Student: A phenylalanine on one of the target's helices sits against the binder's sheet, surrounded by nonpolar side chains. The target is a YCII-related domain-containing protein from Actinomycetes.

Target sequence: MRYMVFINMAEDIGAPPRALVEAMGAEMTKLFAAGSMLDAGGLFTNTECTEVRLADGAVSVTDGPYAEAKEVIGGYAVIESRSHEEAVESAHRLIQIHRDHWPSWEGSVHVRRIAGPDEPPATSD

Starting minibinder: MSVRVERSGGLGKFVLESPSGRPLVKIYVFRLLGYLFVVPVLYENGEAVRVEFYFSPEDLPEALREVYERGVEEYRRLVAAS

Modelled complex:
Amino acid sequence: MRYMVFINMAEDIGAPPRALVEAMGAEMTKLFAAGSMLDAGGLFTNTECTEVRLADGAVSVTDGPYAEAKEVIGGYAVIESRSHEEAVESAHRLIQIHRDHWPSWEGSVHVRRIAGPDEPPATSD
Amino acid sequence: MSVRVERSGGLGKFVLESPSGRPLVKIYVFRLLGYLFVVPVLYENGEAVRVEFYFSPEDLPEALREVYERGVEEYRRLVAAS
Repeated sequence: MRYMVFINMAEDIGAPPRALVEAMGAEMTKLFAAGSMLDAGGLFTNTECTEVRLADGAVSVTDGPYAEAKEVIGGYAVIESRSHEEAVESAHRLIQIHRDHWPSWEGSVHVRRIAGPDEPPATSD
Repeated sequence: MSVRVERSGGLGKFVLESPSGRPLVKIYVFRLLGYLFVVPVLYENGEAVRVEFYFSPEDLPEALREVYERGVEEYRRLVAAS
């Protein structure tokens, strides 16, 4: 099964410590060795961020950074996992790496199953 | 040997294959948190036997750096063609 994983974090958290990046790299190599990392990347949070919004029949376009955003998506991955529980264990390890190497970091990791071409996407979970 | 380039979103993949098309080396390349991640995966008999991790292509062992450089050349060619 495939899962979309993304990291939400406070917009103004500063630069990551080198030790965090090294620990994340070491954790990600386990996923690469297993063939489980299908996609991954960092996302810009301060530049090249644009919202196109439809509200009350009107379209608006807003460039970032967003003044009232509590969290932003800073990175994502697409992983192959045997179960939801296994995918959540990977997310839990990413959170522990942040706690251990960047204790001032606040955020969350979200794990969402990707519907295959043979199943309808759920309209609500 | 040929180096095939694949890309999925933010993840580049440079694949060195045997003449029969089996992977010998895959080098994964992506950026996260302002760092470049270079992750070679070495294969024996179709199985991943070694995974390495680098922040710079200059730190790659010579043979792996050659694969990386051929991959970059092919990537640039594909991007220029689009």

Tutor: That is target F32. Its helix also presents V21, G25 and M28, while target D39 to G42 form a strand that hydrogen-bonds to the binder's backbone. All structures and outcomes here are computed, not measured. Each design changes the reference, meaning the best binder so far.

Student: How do G10H, R31Y and F55W together change affinity?

Tutor: They probably lower it sharply. In the reference, G10's backbone hydrogen-bonds to target D39 and Y76, R31's backbone pairs with target G42, and F55 rests on target R18, V21 and E22. The variant has no reliable bound structure, and no single change can take the blame.

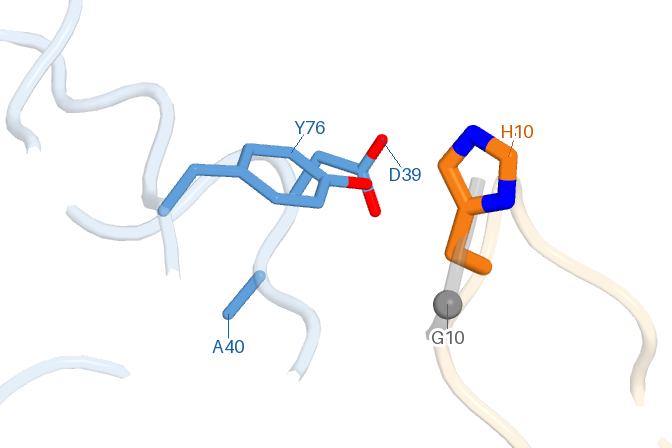
G10H near target D39, A40 and Y76, with the old residue gray, the new orange and the target's blue. The close-ups each come from a single predicted structure, whose polar contacts are dashed; a bond that most other predictions lack is treated as absent in the text.

Student: Would you keep F55M or drop it?

Tutor: Keep it; predicted binding improves, making this the reference. At this loop position, methionine retains the contacts with target R18 and V21 and gives up E22. A flexible, nonpolar chain may settle against the helix more easily than a rigid ring.

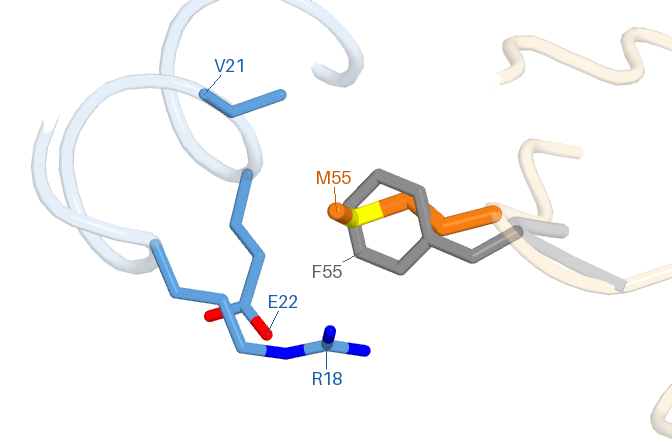
F55M beside target R18, V21 and E22.

Student: Tell me whether S8Y gains or loses affinity.

Tutor: It is predicted to lose affinity. Serine, on the binder's first strand, sits against target D39, whereas tyrosine only grazes target L38, D39 and Y76. The larger side chain seems unable to reproduce that close fit.

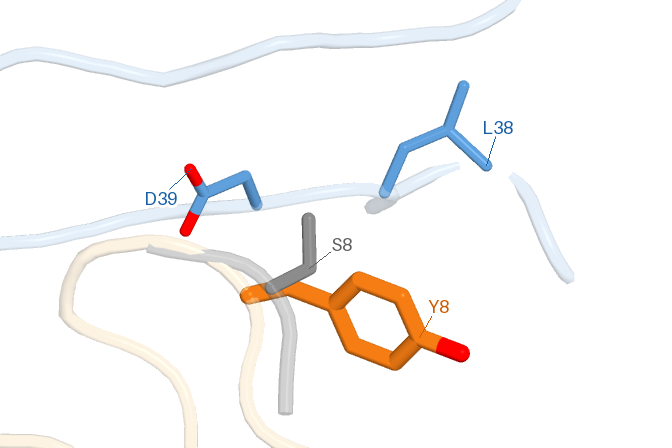
S8Y beside target L38 and D39.

Student: Is F53R an upgrade?

Tutor: No, a predicted downgrade. F53, on the binder's fifth strand, covers target E22 and G25. Arginine shifts to target G25, A26 and T29, and other contacts go, including binder V39's with target F32. Glycine leaves a flat patch on a helix, which probably suits a broad nonpolar ring better.

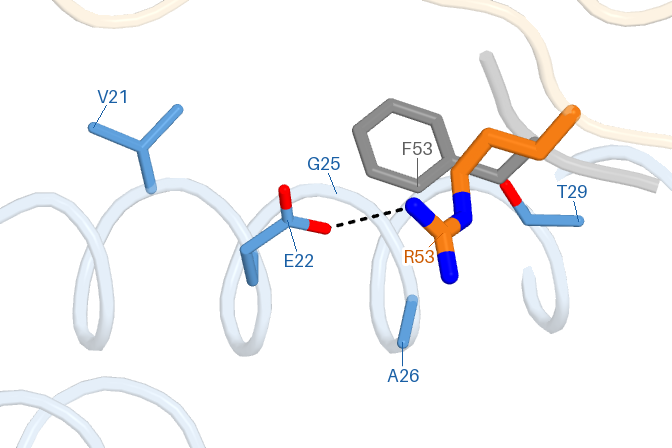
F53R with target E22, G25, A26 and T29.

Student: Rank G10I against the reference: which binds more strongly?

Tutor: The reference, by a wide predicted margin. Glycine's backbone bonds to target D39 and Y76, but the isoleucine variant cannot be placed reliably. This loop may lack room for a side chain, or need a backbone shape that favors glycine.

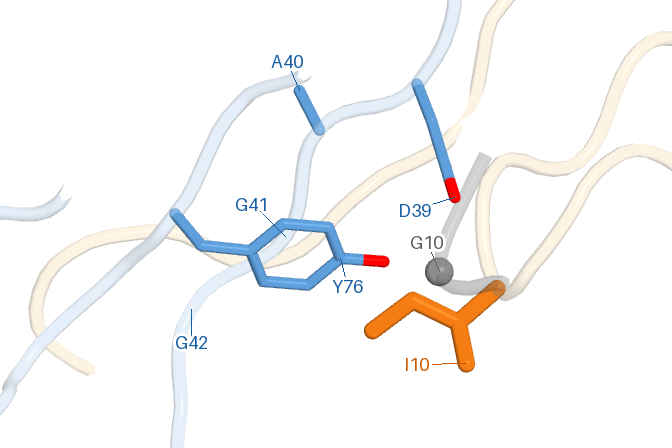
G10I near target D39, A40 and Y76.

Student: How do L11V, L33Y and F53H affect affinity?

Tutor: They probably lower it. Valine still meets target F32 but loses leucine's D39 contact and backbone bond to A40. Loop residue 33 leaves target M24 for M9, P16, L20 and W102, and hydrogen-bonds to H98. Binder H53 trades target E22 and G25 for T29, and binder R31's backbone bond also goes. The tyrosine's new contacts do not rescue the combination, though the individual effects are unknown.

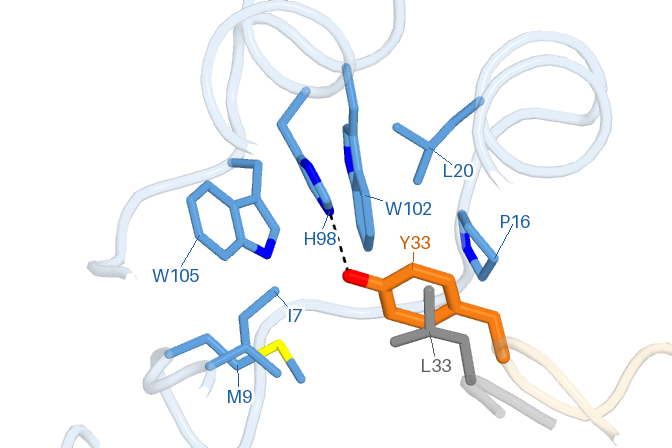
L33Y among target M9, P16, L20, H98 and W102.

Student: Keep or drop the design with L11F, M55F and Y68L?

Tutor: Drop it; modelled binding suffers. Binder F11 reaches target L38 but loses the backbone bond to A40, and F55 holds target V21 without R18. Position 68, in the binder's helix, makes no lasting contact either way. Undoing the helpful methionine plausibly explains some of the loss.

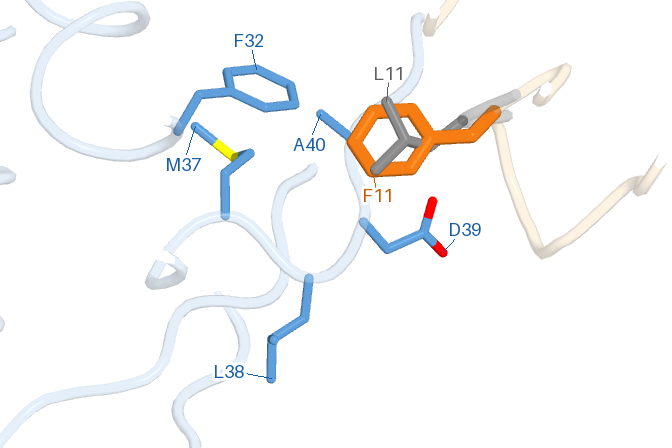
L11F with target F32, L38, D39 and A40.

Student: Does L32F gain or lose affinity?

Tutor: Neither; predicted affinity is about unchanged, so the reference stays. Leucine on the binder's third strand only brushes the target, while phenylalanine lies against target I7, M24, G42, G74 and G75. Its neighbor L33 loses target M24, which may offset the gain.

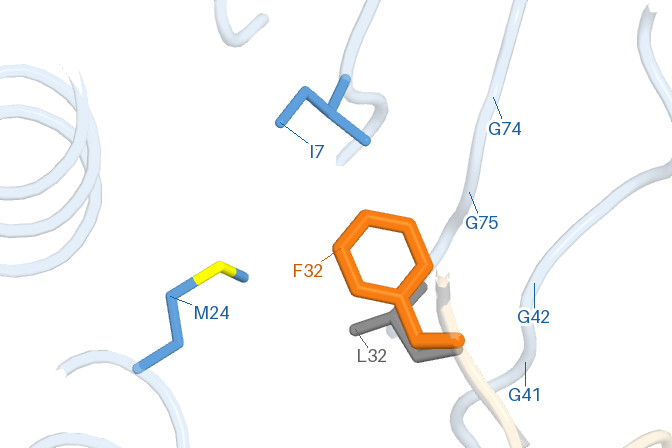
L32F among target I7, M24, G42, G74 and G75.

Student: Is M55Y an upgrade?

Tutor: No, it is computed to be a downgrade. Tyrosine keeps target V21 but swaps R18 for E22, and binder L33 and F37 lose contacts along the target helix. Again, a ring seems to fit here less well than methionine.

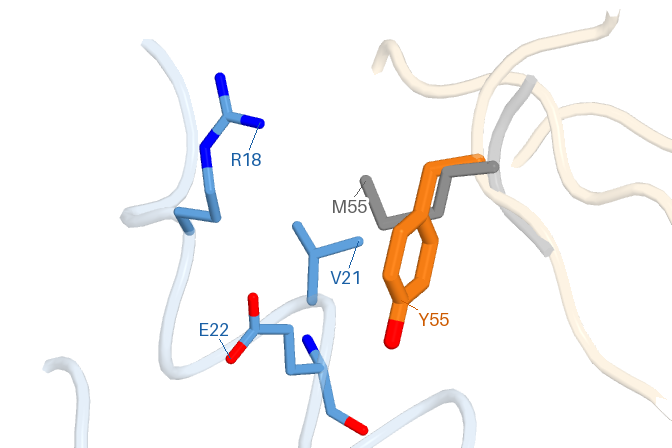
M55Y beside target R18, V21 and E22.

Student: Which binds more strongly, S8L or the reference?

Tutor: The reference is expected to. Leucine touches target D39 as serine does, but binder L11 loses its backbone bond to target A40. As with tyrosine, extra bulk may disturb the fit along the target's strand.

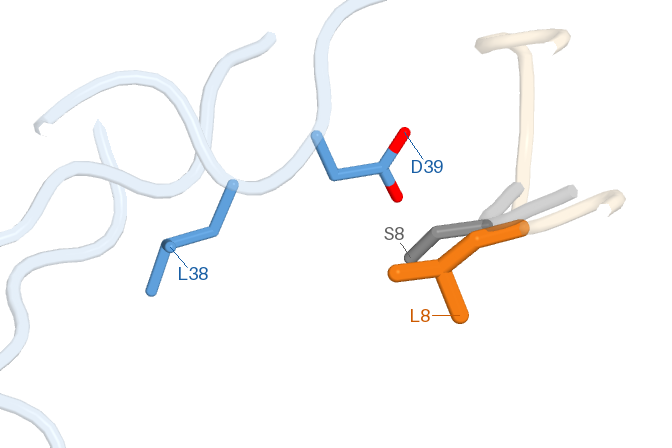
S8L beside target L38 and D39.

Student: What does Y35H do to affinity?

Tutor: It probably leaves it unchanged, so the reference stands. On the binder's fourth strand, histidine keeps target V21 and lets go of P16. New contacts elsewhere, including binder L33 with target V21, may compensate.

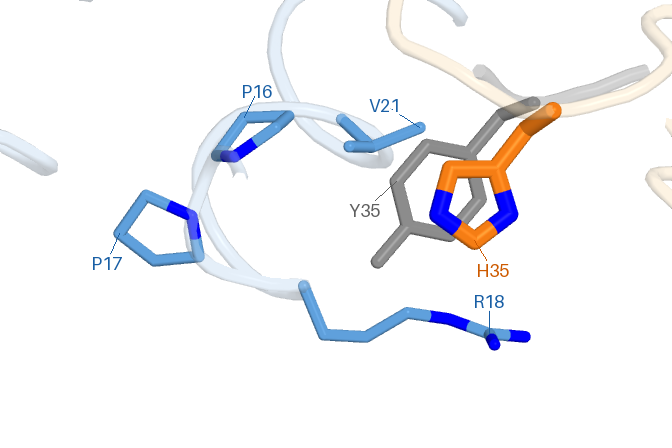
Y35H near target P16, R18 and V21.

Student: Would you keep L11H, F30W and Y35L as a set?

Tutor: Drop it; predicted binding suffers badly, and no dependable complex emerges. In the reference, binder L11 and F30 both touch target F32, while Y35 meets target P16 and V21. Added polarity and bulk around F32 could be responsible, but this design cannot separate the changes.

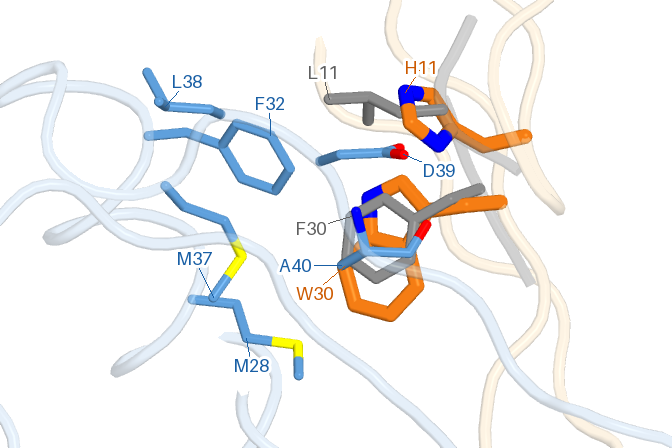
L11H and F30W with target M28, F32, D39 and A40.

Student: Tell me whether R31K gains or loses affinity.

Tutor: Neither, by prediction, so arginine stays. Both residues pair with target G42 through the backbone, which presumably makes this conservative side-chain swap easy to tolerate.

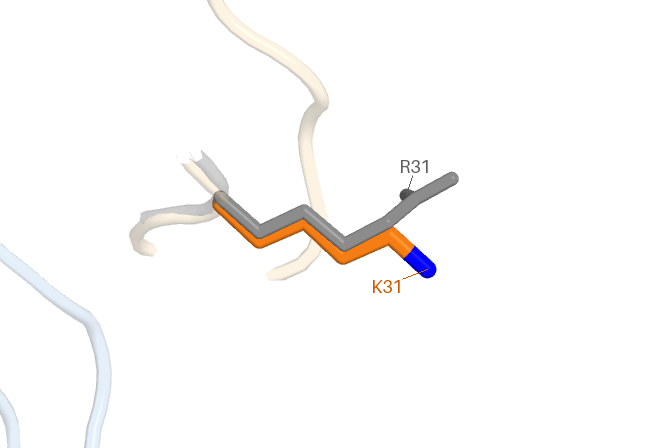
R31K, with no target residue near enough to draw.

Student: Is M55R an upgrade?

Tutor: No, a large predicted downgrade. Methionine lies against target R18 and V21, whereas the arginine variant finds no convincing placement. Repulsion from the positively charged R18 is a plausible cause.

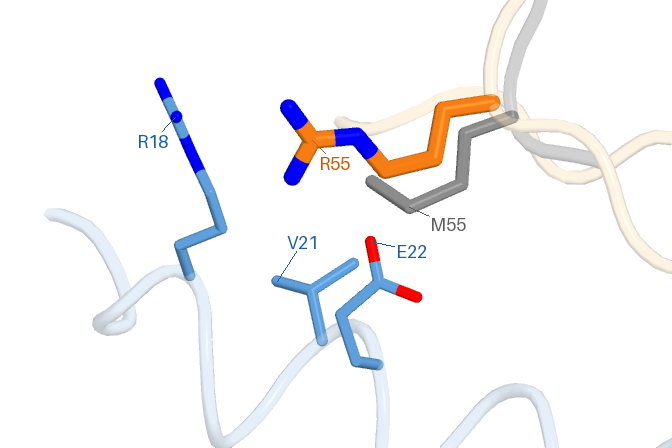
M55R near target R18, V21 and E22.

Student: Rank the combination of Y35H, V39I and A63E against the reference.

Tutor: The variant is predicted to bind more strongly and becomes the reference, carrying all three changes. On the fourth strand, I39 keeps valine's contact with target F32 and adds M28 and T29. Binder H35 holds target V21, and helix position 63 still makes no lasting contact. Backbone bonds from binder G10 to target D39 and binder L11 to target A40 are lost. Since Y35H alone is neutral, fuller packing by isoleucine is an attractive explanation, but nothing isolates it.

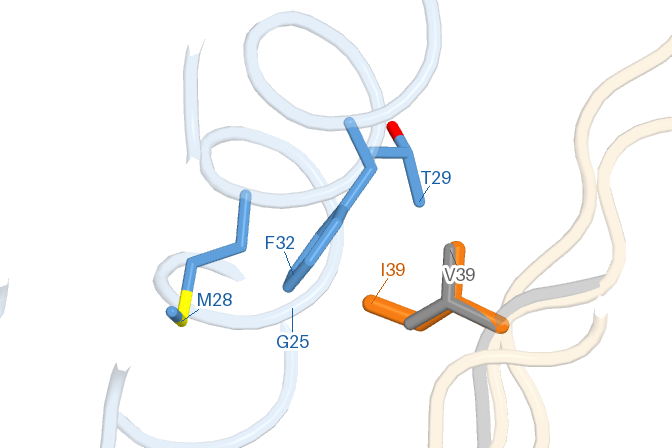
V39I with target M28, T29 and F32.

Student: How does F53N change affinity?

Tutor: It probably lowers it greatly. Phenylalanine covers target G25, while asparagine hardly reaches the helix, and binder L33 and F37 lose contacts there too. Like the arginine result, this suggests that the patch needs a broad nonpolar cover.

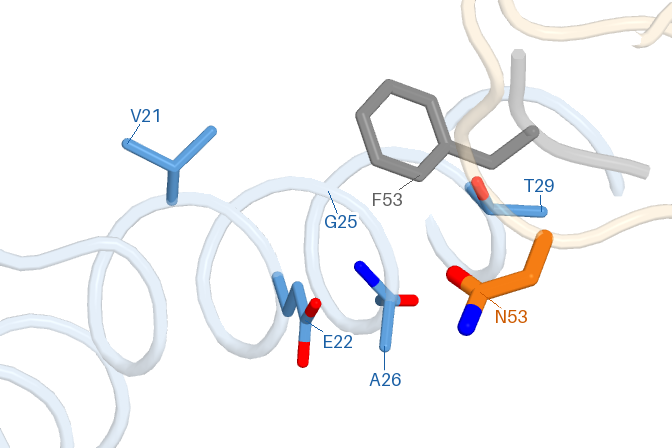
F53N with target E22, G25, A26 and T29.

Student: Keep or drop H35E, F37L and I39R together?

Tutor: Drop them; expected binding falls steeply, with no trustworthy structure to inspect. In the reference, H35 touches target V21, F37 spans target V21, M24, G25 and M28, and I39 meets target M28, T29 and F32. Bringing charges to this largely nonpolar face while removing a ring is probably costly, though each share is unknown.

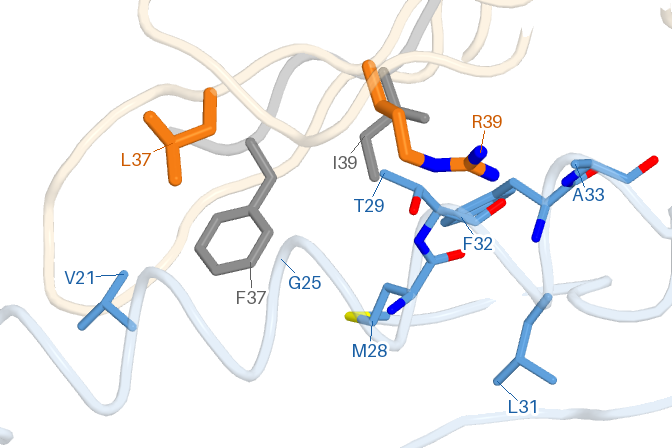
I39R and F37L, overlaid on the reference pose, with target V21, G25, M28, T29 and F32.

Student: Does L11H alone gain or lose affinity?

Tutor: It loses a great deal of predicted affinity. Leucine, on the binder's second strand, touches target F32 and D39. Histidine gains a hydrogen bond to D39 but leaves F32, and binder S8 loses its own bond to D39. The new polar contact apparently cannot repay those losses.

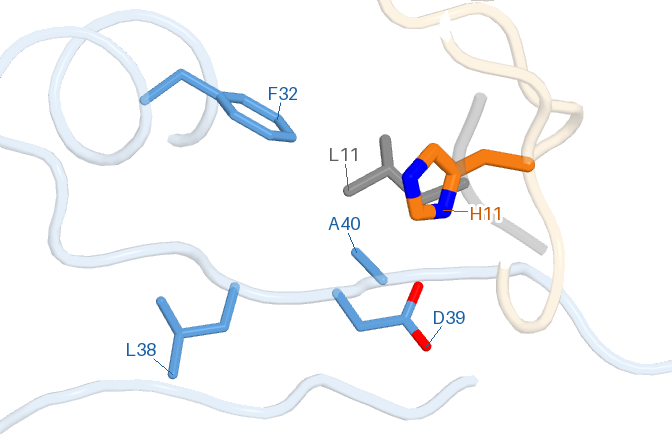
L11H with target F32, L38, D39 and A40.

Student: Is V51A an upgrade?

Tutor: Yes, a large predicted upgrade, and the new reference. Valine on the fifth strand presses against target T29 and A33, which alanine only skims. Meanwhile binder V41 and A48 gain contact with target A33, and binder L33 reaches target L20. The smaller side chain may let the surrounding sheet settle closer.

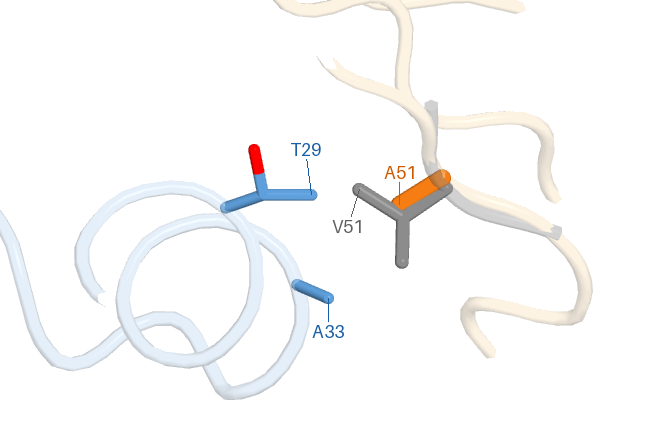
V51A beside target T29 and A33.

Student: Which design is best overall?

Tutor: That one, with Y35H, V39I, V51A, F55M and A63E. It is predicted to bind far better than the start, with a confidently modelled interface.

Its sequence: MSVRVERSGGLGKFVLESPSGRPLVKIYVFRLLGHLFVIPVLYENGEAVRAEFYMSPEDLPEELREVYERGVEEYRRLVAAS

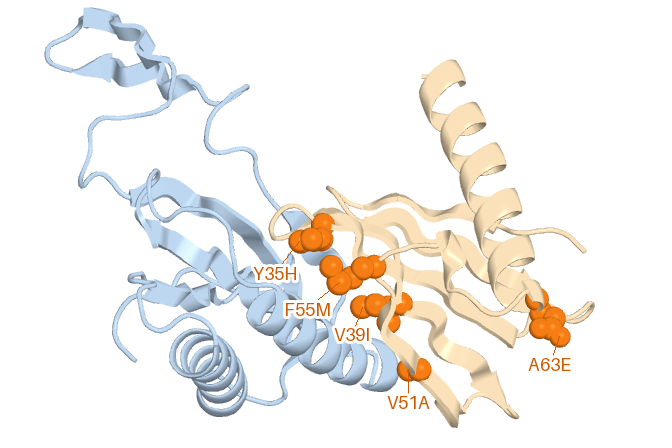
The final complex, with the target pale blue, the binder pale orange and side chains that differ from the start as orange spheres.

Student: So what does this target want from a binder?

Tutor: The predictions favor a largely nonpolar sheet against the target's helix. Binder L11, Y28, F30, I39 and V41 surround target F32, and the rings of binder F37 and F53 cover target G25. Binder position 55 does best with flexible methionine against target R18 and V21, and position 51 with little alanine.

Along the target's strand, they favor small residues and hydrogen bonds: binder S8 with target D39, G10's backbone with nearby target Y76, and R31's backbone with target G42. Binder positions 31, 32 and 35 tolerate the single changes tried. The predictions argue against bulk at 8 or 10, histidine at 11, polar replacements at 53, and rings or positive charge at 55.